# Editing an antibody Fv against a Benedictvirus helix-turn-helix protein

The target, a helix-turn-helix DNA binding domain protein from an unclassified Benedictvirus: MDTSSTERTDRVVINLVVELDLEEYARGFGLVGARSARDDLKKIVLYTVQNELQRMGLQRCTIYRR

The starting Fv: VH: QVQLVQSGAEVKKPGSSVKVSCKASGGTYKRLIISWVRQAPGQGLEWMGWILLLGGITNYAQKFQGRVIITADESSNTAYMELNSLKSEDTAVYYCAKVRGPSPYEPDSEFFDELDIWGQGTMVTVSS VL: DIVLTQTPLSLPVSLGDQASISCRSSQSLVDVDGDTYLHWYLQKPGQSPKLLIYKVSNRESGVPDRFSGSGSGTDFTLKISRVEAEDLGVYFCSQADELLRFTFGAGTKLELK

Computed backbone of the complex, before any changes:
């Protein structure tokens, strides 16, 4: 057991690629343009992972885009 | 533009629960995020949590984790906030507010995080 | 957690005065794109909060040009060049992180002397 008084934090880097039709995505969600679709997808992935971490009881975890 | 209409005032006893609704109307952006913020009498604003209506993804403030449940009905564009085990300290006005979404008419409109539209507020009084 | 500290908590004024309200963040609010996500809300007596200024200095539609926001990094200011009766109420600064976890300042009550 670590006898240090400081809490330990490890960093895990995850790299993901999503292949999709951005125009089709945009139309499906009321967006205009491929950049908006790309940004929306990035946000939803981030929110989904954080939501699952919170549901698992890992509330001191944080996720961010690099 | 989007409008948010909340359910009416409620008077509750300690130990009970309250469920406040927030109906969104207008707008074409599909990923509406509704944030819940409360204000005790004479006090400041306190964030409770948010929900993405489409799909029901939530994020709760740590203070309210375990006591608040935020849900959505996608077909009616309505969010619900339920607060359990009420105490007198929970007496407050409960607001819903939406996060600004991208423009439905401008290509590649930016996303922002400000709360641009607020509901009228719902007074919840917890009296012993 | 990010803390927003507003000063003053109460600001008595006369109509026509210039008013200045400070908001200080415990951490820089500049994101990786160089944008700063600091917003101001006004809550008039008996009303819901209403967005006033977004991203430091941008006035929301319908907000008079006597309101201006400025600042950078950790220090932000809202100024009202000539206070009118309709400007009375409580001003809140606010920020959210990338996961939309919101933080509000304690508020500054703008009230008549």
């Amino acid at each position: 057991m670590d006898t240090s008084s400081t809490e330990r934090t490890d960093r895990v880097v995850i790299n993901l690629v999503v292949e999709l039709d951005l125009e089709e995505y945009a139309r499906g969600f009321g967006l205009v343009g491929a950049r908006s679709a790309r940004d929306d997808l990035k946000k939803i992935v981030l929110y989904t992972v954080q939501n699952e971490l919170q549901r698992m009881g890992l509330q001191r975890c944080t996720i961010y885009r690099r | 533009q989007v409008q948010l209409v909340q359910s009416g005032a409620e008077v509750k006893k300690p130990g009970s629960s309250v469920k406040v609704s927030c109906k969104a109307s207008g707008g074409t952006y599909k990923r509406l995020i509704i944030s819940w913020v409360r204000q005790a009498p004479g006090q400041g604003l306190e964030w409770m949590g948010w929900i993405l209506l489409l799909g029901g993804i939530t994020n709760y403030a740590q203070k309210f984790q375990g006591r608040v449940i935020i849900t959505a009905d996608e077909s009616s564009n309505t969010a619900y906030m339920e607060l359990n085990s009420l105490k007198s300290e929970d007496t407050a006005v409960y607001y819903c507010a939406k996060v600004r979404g991208p423009s439905p008419y401008e290509p590649d409109s930016e996303f922002f995080d400000e709360l641009d539209i607020w509901g009228q507020g719902t007074m919840v009084t917890v009296s012993s | 957690d990010i803390v927003l500290t507003q000063t003053p908590l109460s600001l008595p004024v006369s109509l026509g005065d210039q008013a200045s309200i400070s908001c200080r963040s415990s951490q820089s609010l500049v994101d990786v794109d160089g944008d700063t996500y600091l917003h101001w809300y006004l809550q008039k007596p008996g009303q819901s909060p209403k967005l006033l200024i977004y991203k430091v200095s941008n006035r929301e539609s319908g907000v008079p040009d006597r309101f201006s926001g400025s600042g950078s990094g950790t220090d932000f200011t809202l100024k009202i060049s000539r206070v009118e009766a309709e400007d009375l109420g409580v001003y809140f600064c606010s920020q959210a992180d990338e996961l939309l976890r919101f933080t509000f300042g304690a508020g500054t009550k703008l009230e008549l002397k």

The site spans helical residues from Tyr25 to Gln54, the Gly30–Gly33 loop and a tail around Arg65. Binder residues are marked VH or VL and numbered sequentially along each chain; unmarked residues are the target's. All structures and binding effects here are model predictions, not experimental findings.

## Around the Tyr47 helix and the Val32 loop

Q: Does VH Thr58Leu compromise recognition of the target?

A: No, predicted recognition is about the same, so the start remains the working design. Leucine lacks threonine's hydroxyl but hydrogen-bonds to Asn51 through its backbone, which may suffice.

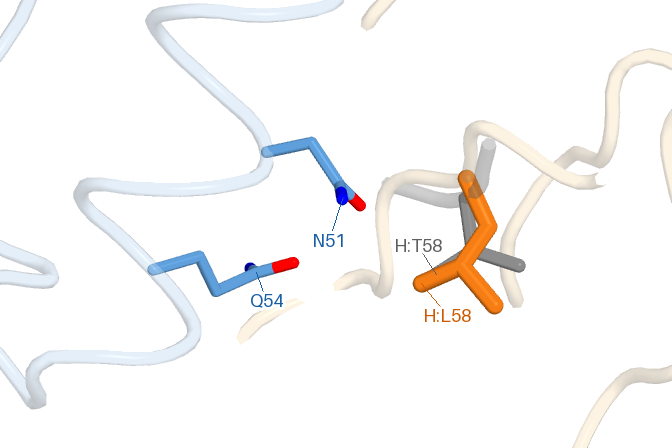
VH Thr58Leu near Asn51 and Gln54, with the old side chain gray, the new one orange and target residues blue. Dashes in these pictures mark polar contacts in a single prediction; the text counts only contacts that most of the models share.

Q: Does VH Glu114Asp strengthen the binder's hold?

A: Yes, modelled binding strengthens, and the edit joins the working design. Neither acid touches the target steadily, so contacts do not explain the gain.

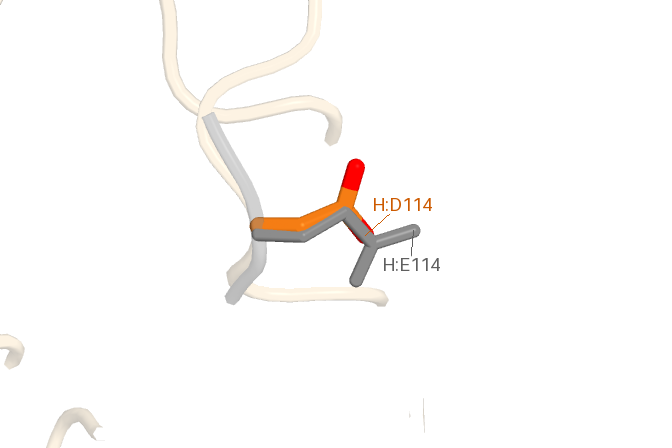
VH Glu114Asp, with no target residue close enough to draw.

Q: Is VH Phe111Ile + VL Leu99Trp predicted to bind more strongly?

A: No, it appears far weaker and is dropped. Previously, VH Phe111 rests against Lys43, and VL Leu99 against Leu46, Gln50 and Ile63. The variant cannot be placed confidently, so its contacts are unknown. Tryptophan may be too bulky, or isoleucine may be a poor substitute for the ring.

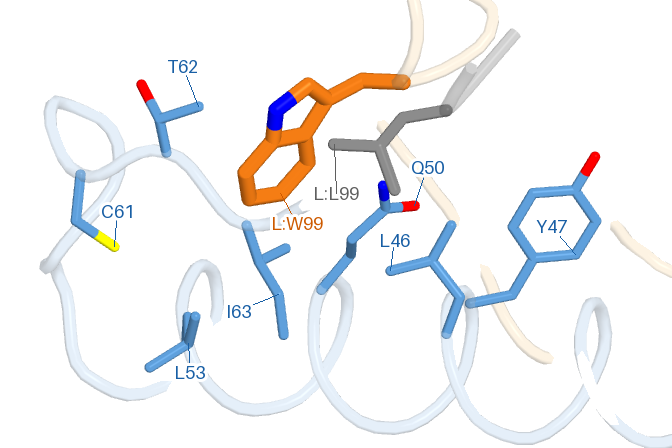
VL Leu99Trp among Leu46, Tyr47, Gln50 and Ile63.

Q: Is VH Asn59Leu + VH Pro107Val worth synthesizing for tighter binding?

A: Likely so: predicted binding improves, and both edits carry forward. VH Asn59 only grazes Gln50 and Gln54, whereas leucine packs against Gln50. VH Val107 keeps proline's contact with Val32, and VH Phe111 gains Ser36 and Asp39. Added packing plausibly outweighs lost hydrogen bonds to Asn51 and Ser36, though neither edit is tested alone.

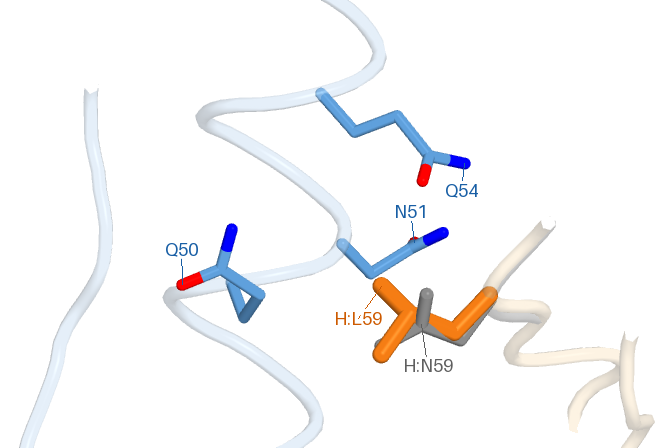
VH Asn59Leu beside Gln50, Asn51 and Gln54.

Q: What does VH Arg31Glu + VH Asp108Glu do to binding?

A: Predicted binding falls sharply, and the pair is dropped. VH Arg31 hydrogen-bonds to Tyr25 and forms a salt bridge with Asp40. Glutamate keeps the packing on Phe29 and Ile44 but loses those bonds and likely repels Asp40. Meanwhile, VH Asp108's hydrogen bonds to the backbone of Val32 and Ala34–Ser36 give way to a faint touch on Ser36.

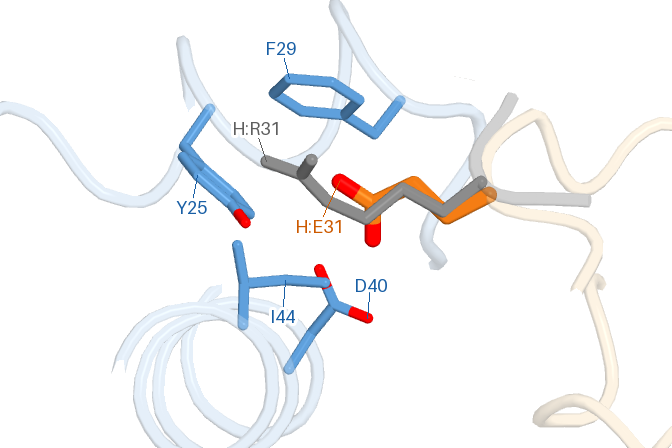
VH Arg31Glu among Tyr25, Phe29, Asp40 and Ile44.

Q: If we make VH Leu52Ile + VH Glu110Asp, do we lose affinity?

A: No, predicted affinity rises, and both edits enter the working design. VH Leu52 merely brushes Ile44, while isoleucine packs against Tyr47. VH Glu110 has no steady partner, but the shorter aspartate forms a salt bridge with Arg35. VH Thr58 also regains its bond to Asn51. Either edit, or both, could be responsible.

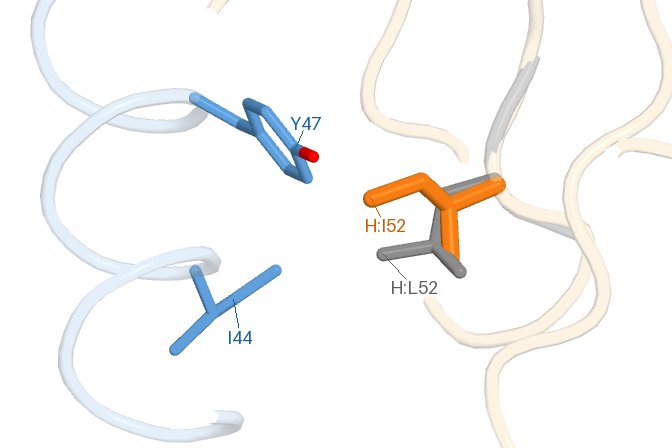
VH Leu52Ile beside Ile44 and Tyr47.

## The charged patches at Asp40 and Arg65

Q: Does VH Arg31Ile + VL Glu98Trp compromise recognition?

A: Yes, severely in the model, so neither edit stays. VH Ile31 retains Phe29 but loses Tyr25, Ile44 and the Asp40 salt bridge. VL Trp98 still lies against Leu46 and Tyr64 and bonds to Ile63's backbone, but gives up glutamate's salt bridge to Arg65. Nonpolar bulk apparently cannot replace these charge pairs.

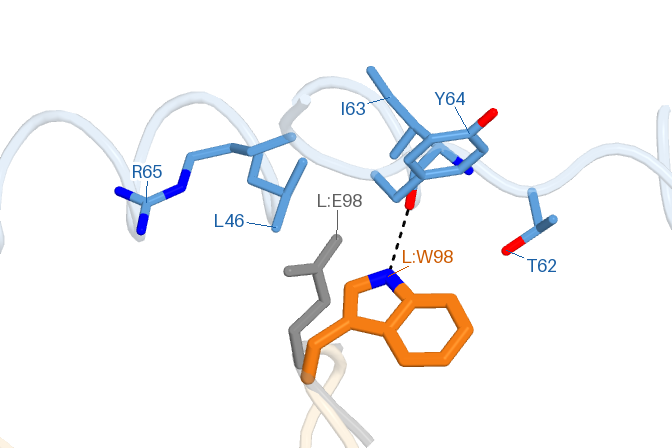
VL Glu98Trp near Leu46, Ile63, Tyr64 and Arg65.

Q: Does VL Glu98Arg + VL Leu100Met strengthen the hold?

A: No, computed binding gets far weaker, and the pair is discarded. VL Met100 packs against Tyr47 as leucine does. VL Arg98, however, loses Arg65 and only skims Leu46, Tyr47 and Tyr64, while hydrogen bonds to Gln54 vanish elsewhere. Putting a positive charge near Arg65 is the likelier cause.

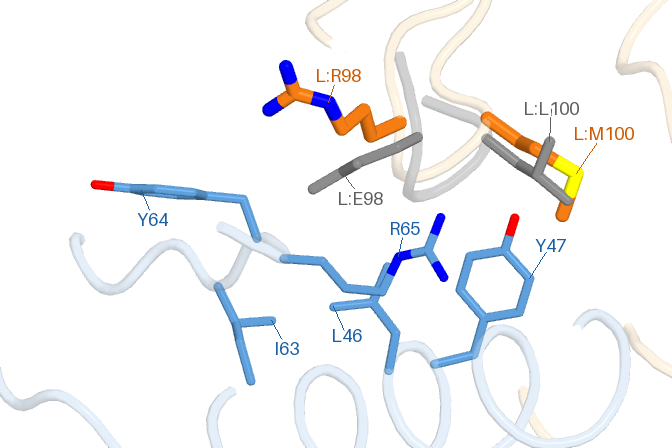
VL Glu98Arg + VL Leu100Met near Leu46, Tyr47, Tyr64 and Arg65.

## The heavy-chain loops

Q: Is VH Leu59Asn + VH Glu106Asp predicted to bind more strongly?

A: No, it appears weaker and is set aside. Restoring VH Asn59 trades packing on Gln50 and Gln54 for a hydrogen bond to Gln54. Either acid at VH 106 scarcely reaches Val32. Together with the earlier gain, this suggests leucine suits VH 59, perhaps by covering the glutamines' carbon chains.

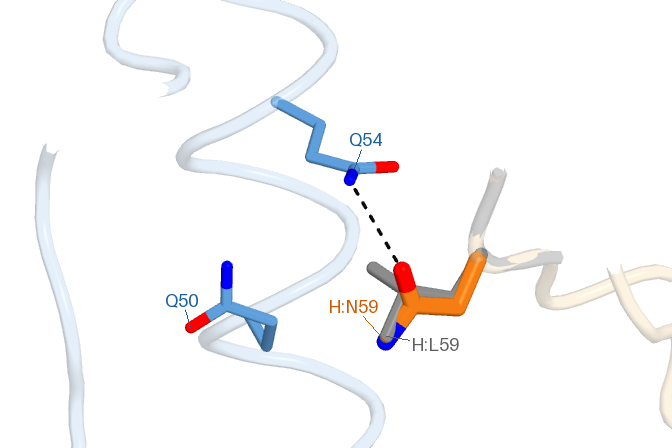
VH Leu59Asn beside Gln50 and Gln54.

Q: Is VH Tyr29Phe + VH Arg31Phe worth synthesizing for tighter binding?

A: No, it is expected to bind worse and is dropped. VH Tyr29 packs against Leu31 and hydrogen-bonds to Asp40; phenylalanine, lacking the hydroxyl, makes no lasting contact. VH Phe31 lies along Gly28–Gly30, without arginine's bonds to Tyr25 and Asp40. A new salt bridge from VH Asp113 to Lys43 apparently cannot compensate.

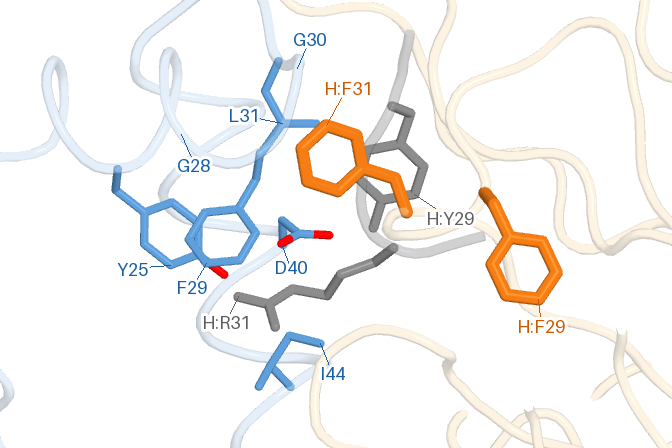
VH Tyr29Phe + VH Arg31Phe near Tyr25, Phe29, Leu31 and Asp40.

Q: What does VH Val107Ser + VH Asp108Glu do to binding?

A: Modelled binding is reduced, so the working design stands. Small, polar VH Ser107 gives up valine's packing on Val32, a plausible cause. VH Glu108 preserves aspartate's contacts this time, hinting that the earlier sharp fall owes more to VH Arg31Glu.

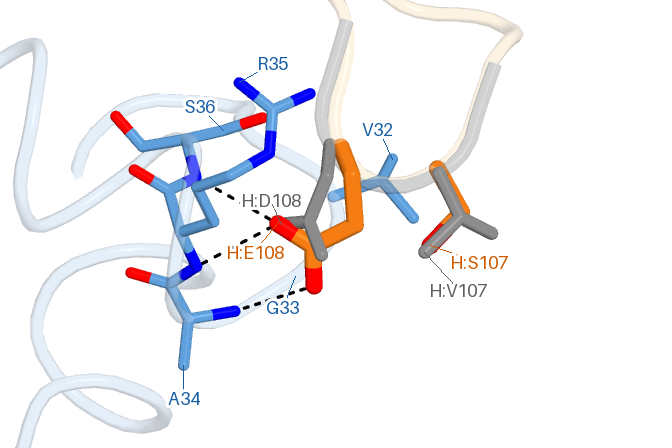
VH Val107Ser + VH Asp108Glu along Val32–Ser36.

Q: If we make VH Tyr29Trp + VH Ile52Asn, do we lose affinity?

A: Yes, predicted affinity falls, and both edits are dropped. VH Trp29 loses tyrosine's contacts with Leu31 and Asp40, and nearby VH Arg31 lets go of Tyr25 and Ile44. Polar VH Asn52 abandons Tyr47 and just grazes Ile44. Either loss could matter.

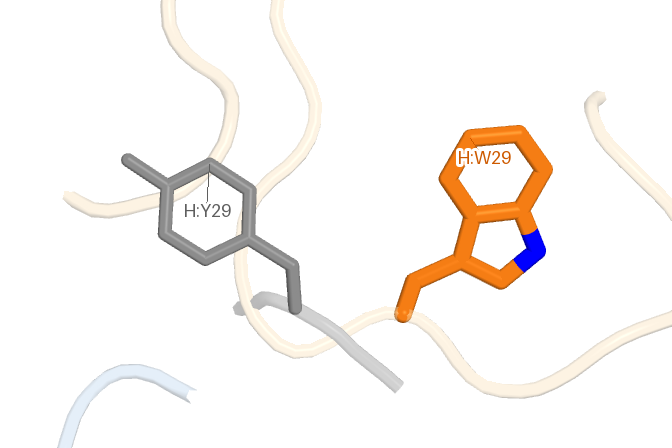
VH Tyr29Trp, with the old binder laid onto the new pose and no target residue close enough to draw.

Q: Does VH Asp108Tyr compromise recognition?

A: Yes, predicted recognition suffers, so aspartate stays. Tyrosine leans on Arg35 but loses the hydrogen bonds along Val32–Ser36, and neighbouring VH Val107 and VH Ser109 lose their contacts. The backbone where this helix begins probably favors a compact hydrogen-bond acceptor over a ring.

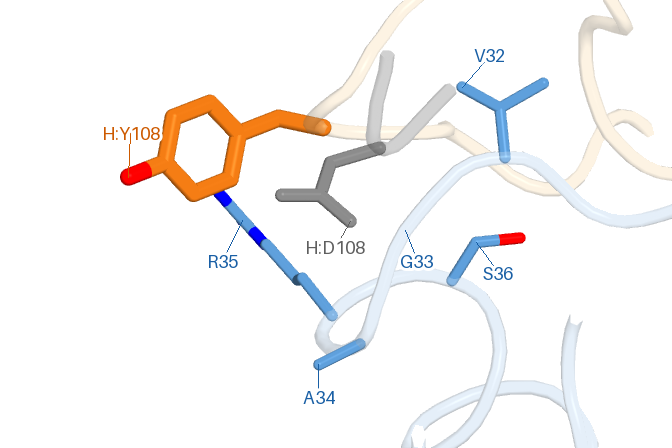
VH Asp108Tyr along Val32–Ser36.

## The Tyr47 helix and the Arg35 backbone

Q: Does VL Leu99Thr + VL Leu100Tyr strengthen the hold?

A: No, predicted binding gets far weaker, and neither edit is kept. Smaller VL Thr99 retains Leu46 but loses Gln50 and Ile63. VL Tyr100 adds a hydrogen bond to its packing on Tyr47, yet bonds to Gln54 and Thr62 disappear elsewhere. With the tryptophan trial, this suggests VL 99 prefers leucine's size, though neither trial isolates it.

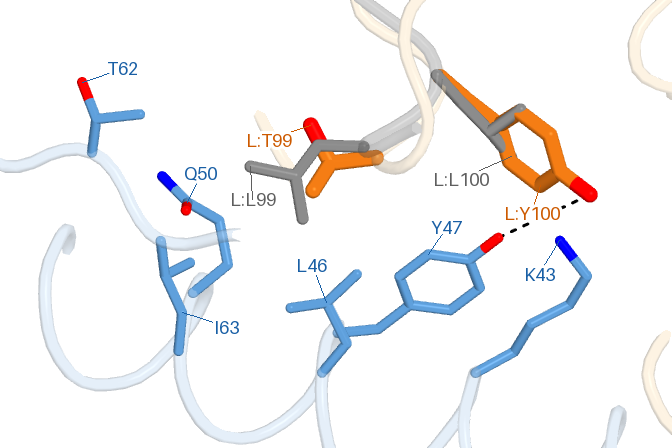
VL Leu99Thr + VL Leu100Tyr near Leu46, Tyr47, Gln50 and Ile63.

Q: Is VH Thr58Ile + VH Asp108Asn predicted to bind more strongly?

A: No, it appears comparable, and the working design is unchanged. VH Ile58 keeps only its backbone bond to Asn51. VH Asn108 reproduces aspartate's contacts, suggesting that shape and hydrogen bonding matter more here than charge. VH Leu59 loses its packing without evident cost, which tempers the case for that contact.

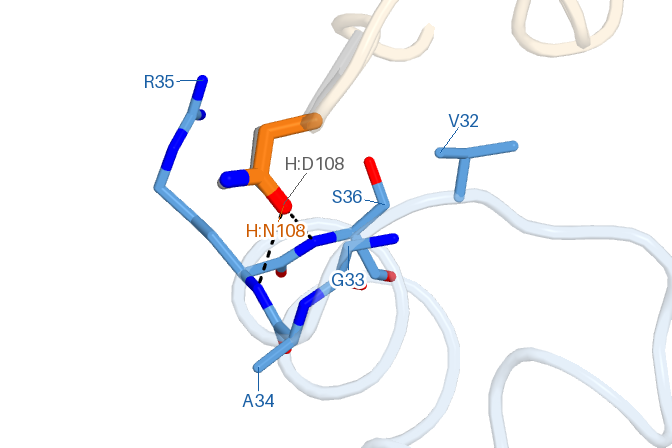
VH Asp108Asn along Val32–Ser36.

## The whole interface

The best design carries VH Leu52Ile + VH Asn59Leu + VH Pro107Val + VH Glu110Asp + VH Glu114Asp. It is predicted to bind far better than the start, with moderate confidence in the modelled interface.

Its sequence: VH: QVQLVQSGAEVKKPGSSVKVSCKASGGTYKRLIISWVRQAPGQGLEWMGWIILLGGITLYAQKFQGRVIITADESSNTAYMELNSLKSEDTAVYYCAKVRGPSPYEVDSDFFDDLDIWGQGTMVTVSS VL: DIVLTQTPLSLPVSLGDQASISCRSSQSLVDVDGDTYLHWYLQKPGQSPKLLIYKVSNRESGVPDRFSGSGSGTDFTLKISRVEAEDLGVYFCSQADELLRFTFGAGTKLELK

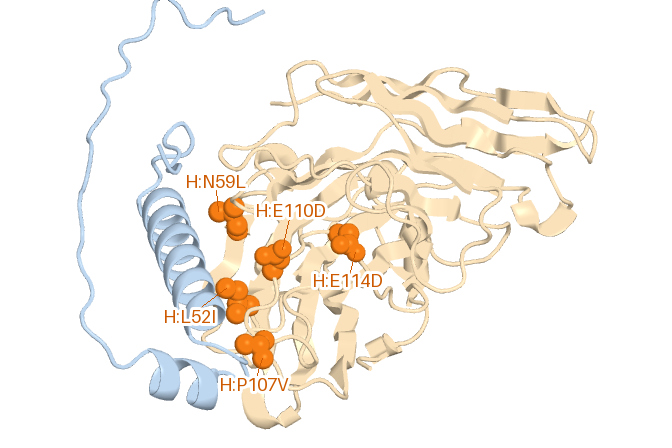
The final complex, with the target pale blue, the binder pale orange and side chains that differ from the start as orange spheres.

The predictions favor complementary charges: VH Arg31 for Asp40, VL Glu98 for Arg65 and VH Asp110 for Arg35. They also favor VH Tyr29's hydroxyl near Asp40 and aspartate or asparagine at VH 108 against the Val32–Ser36 backbone. Nonpolar packing comes from VH Ile52 and VL Leu100 on Tyr47, VL Leu99 between Leu46 and Ile63, VH Val107 on Val32, VH Phe111 on Lys43 and, less certainly, VH Leu59 on Gln50. VH 58 tolerates leucine or isoleucine.

Most of these preferences are inferred from paired edits. The predictions argue against reversing or removing the charges at VH 31 and VL 98, placing a ring at VH 108, resizing VL Leu99, or making the packing positions polar.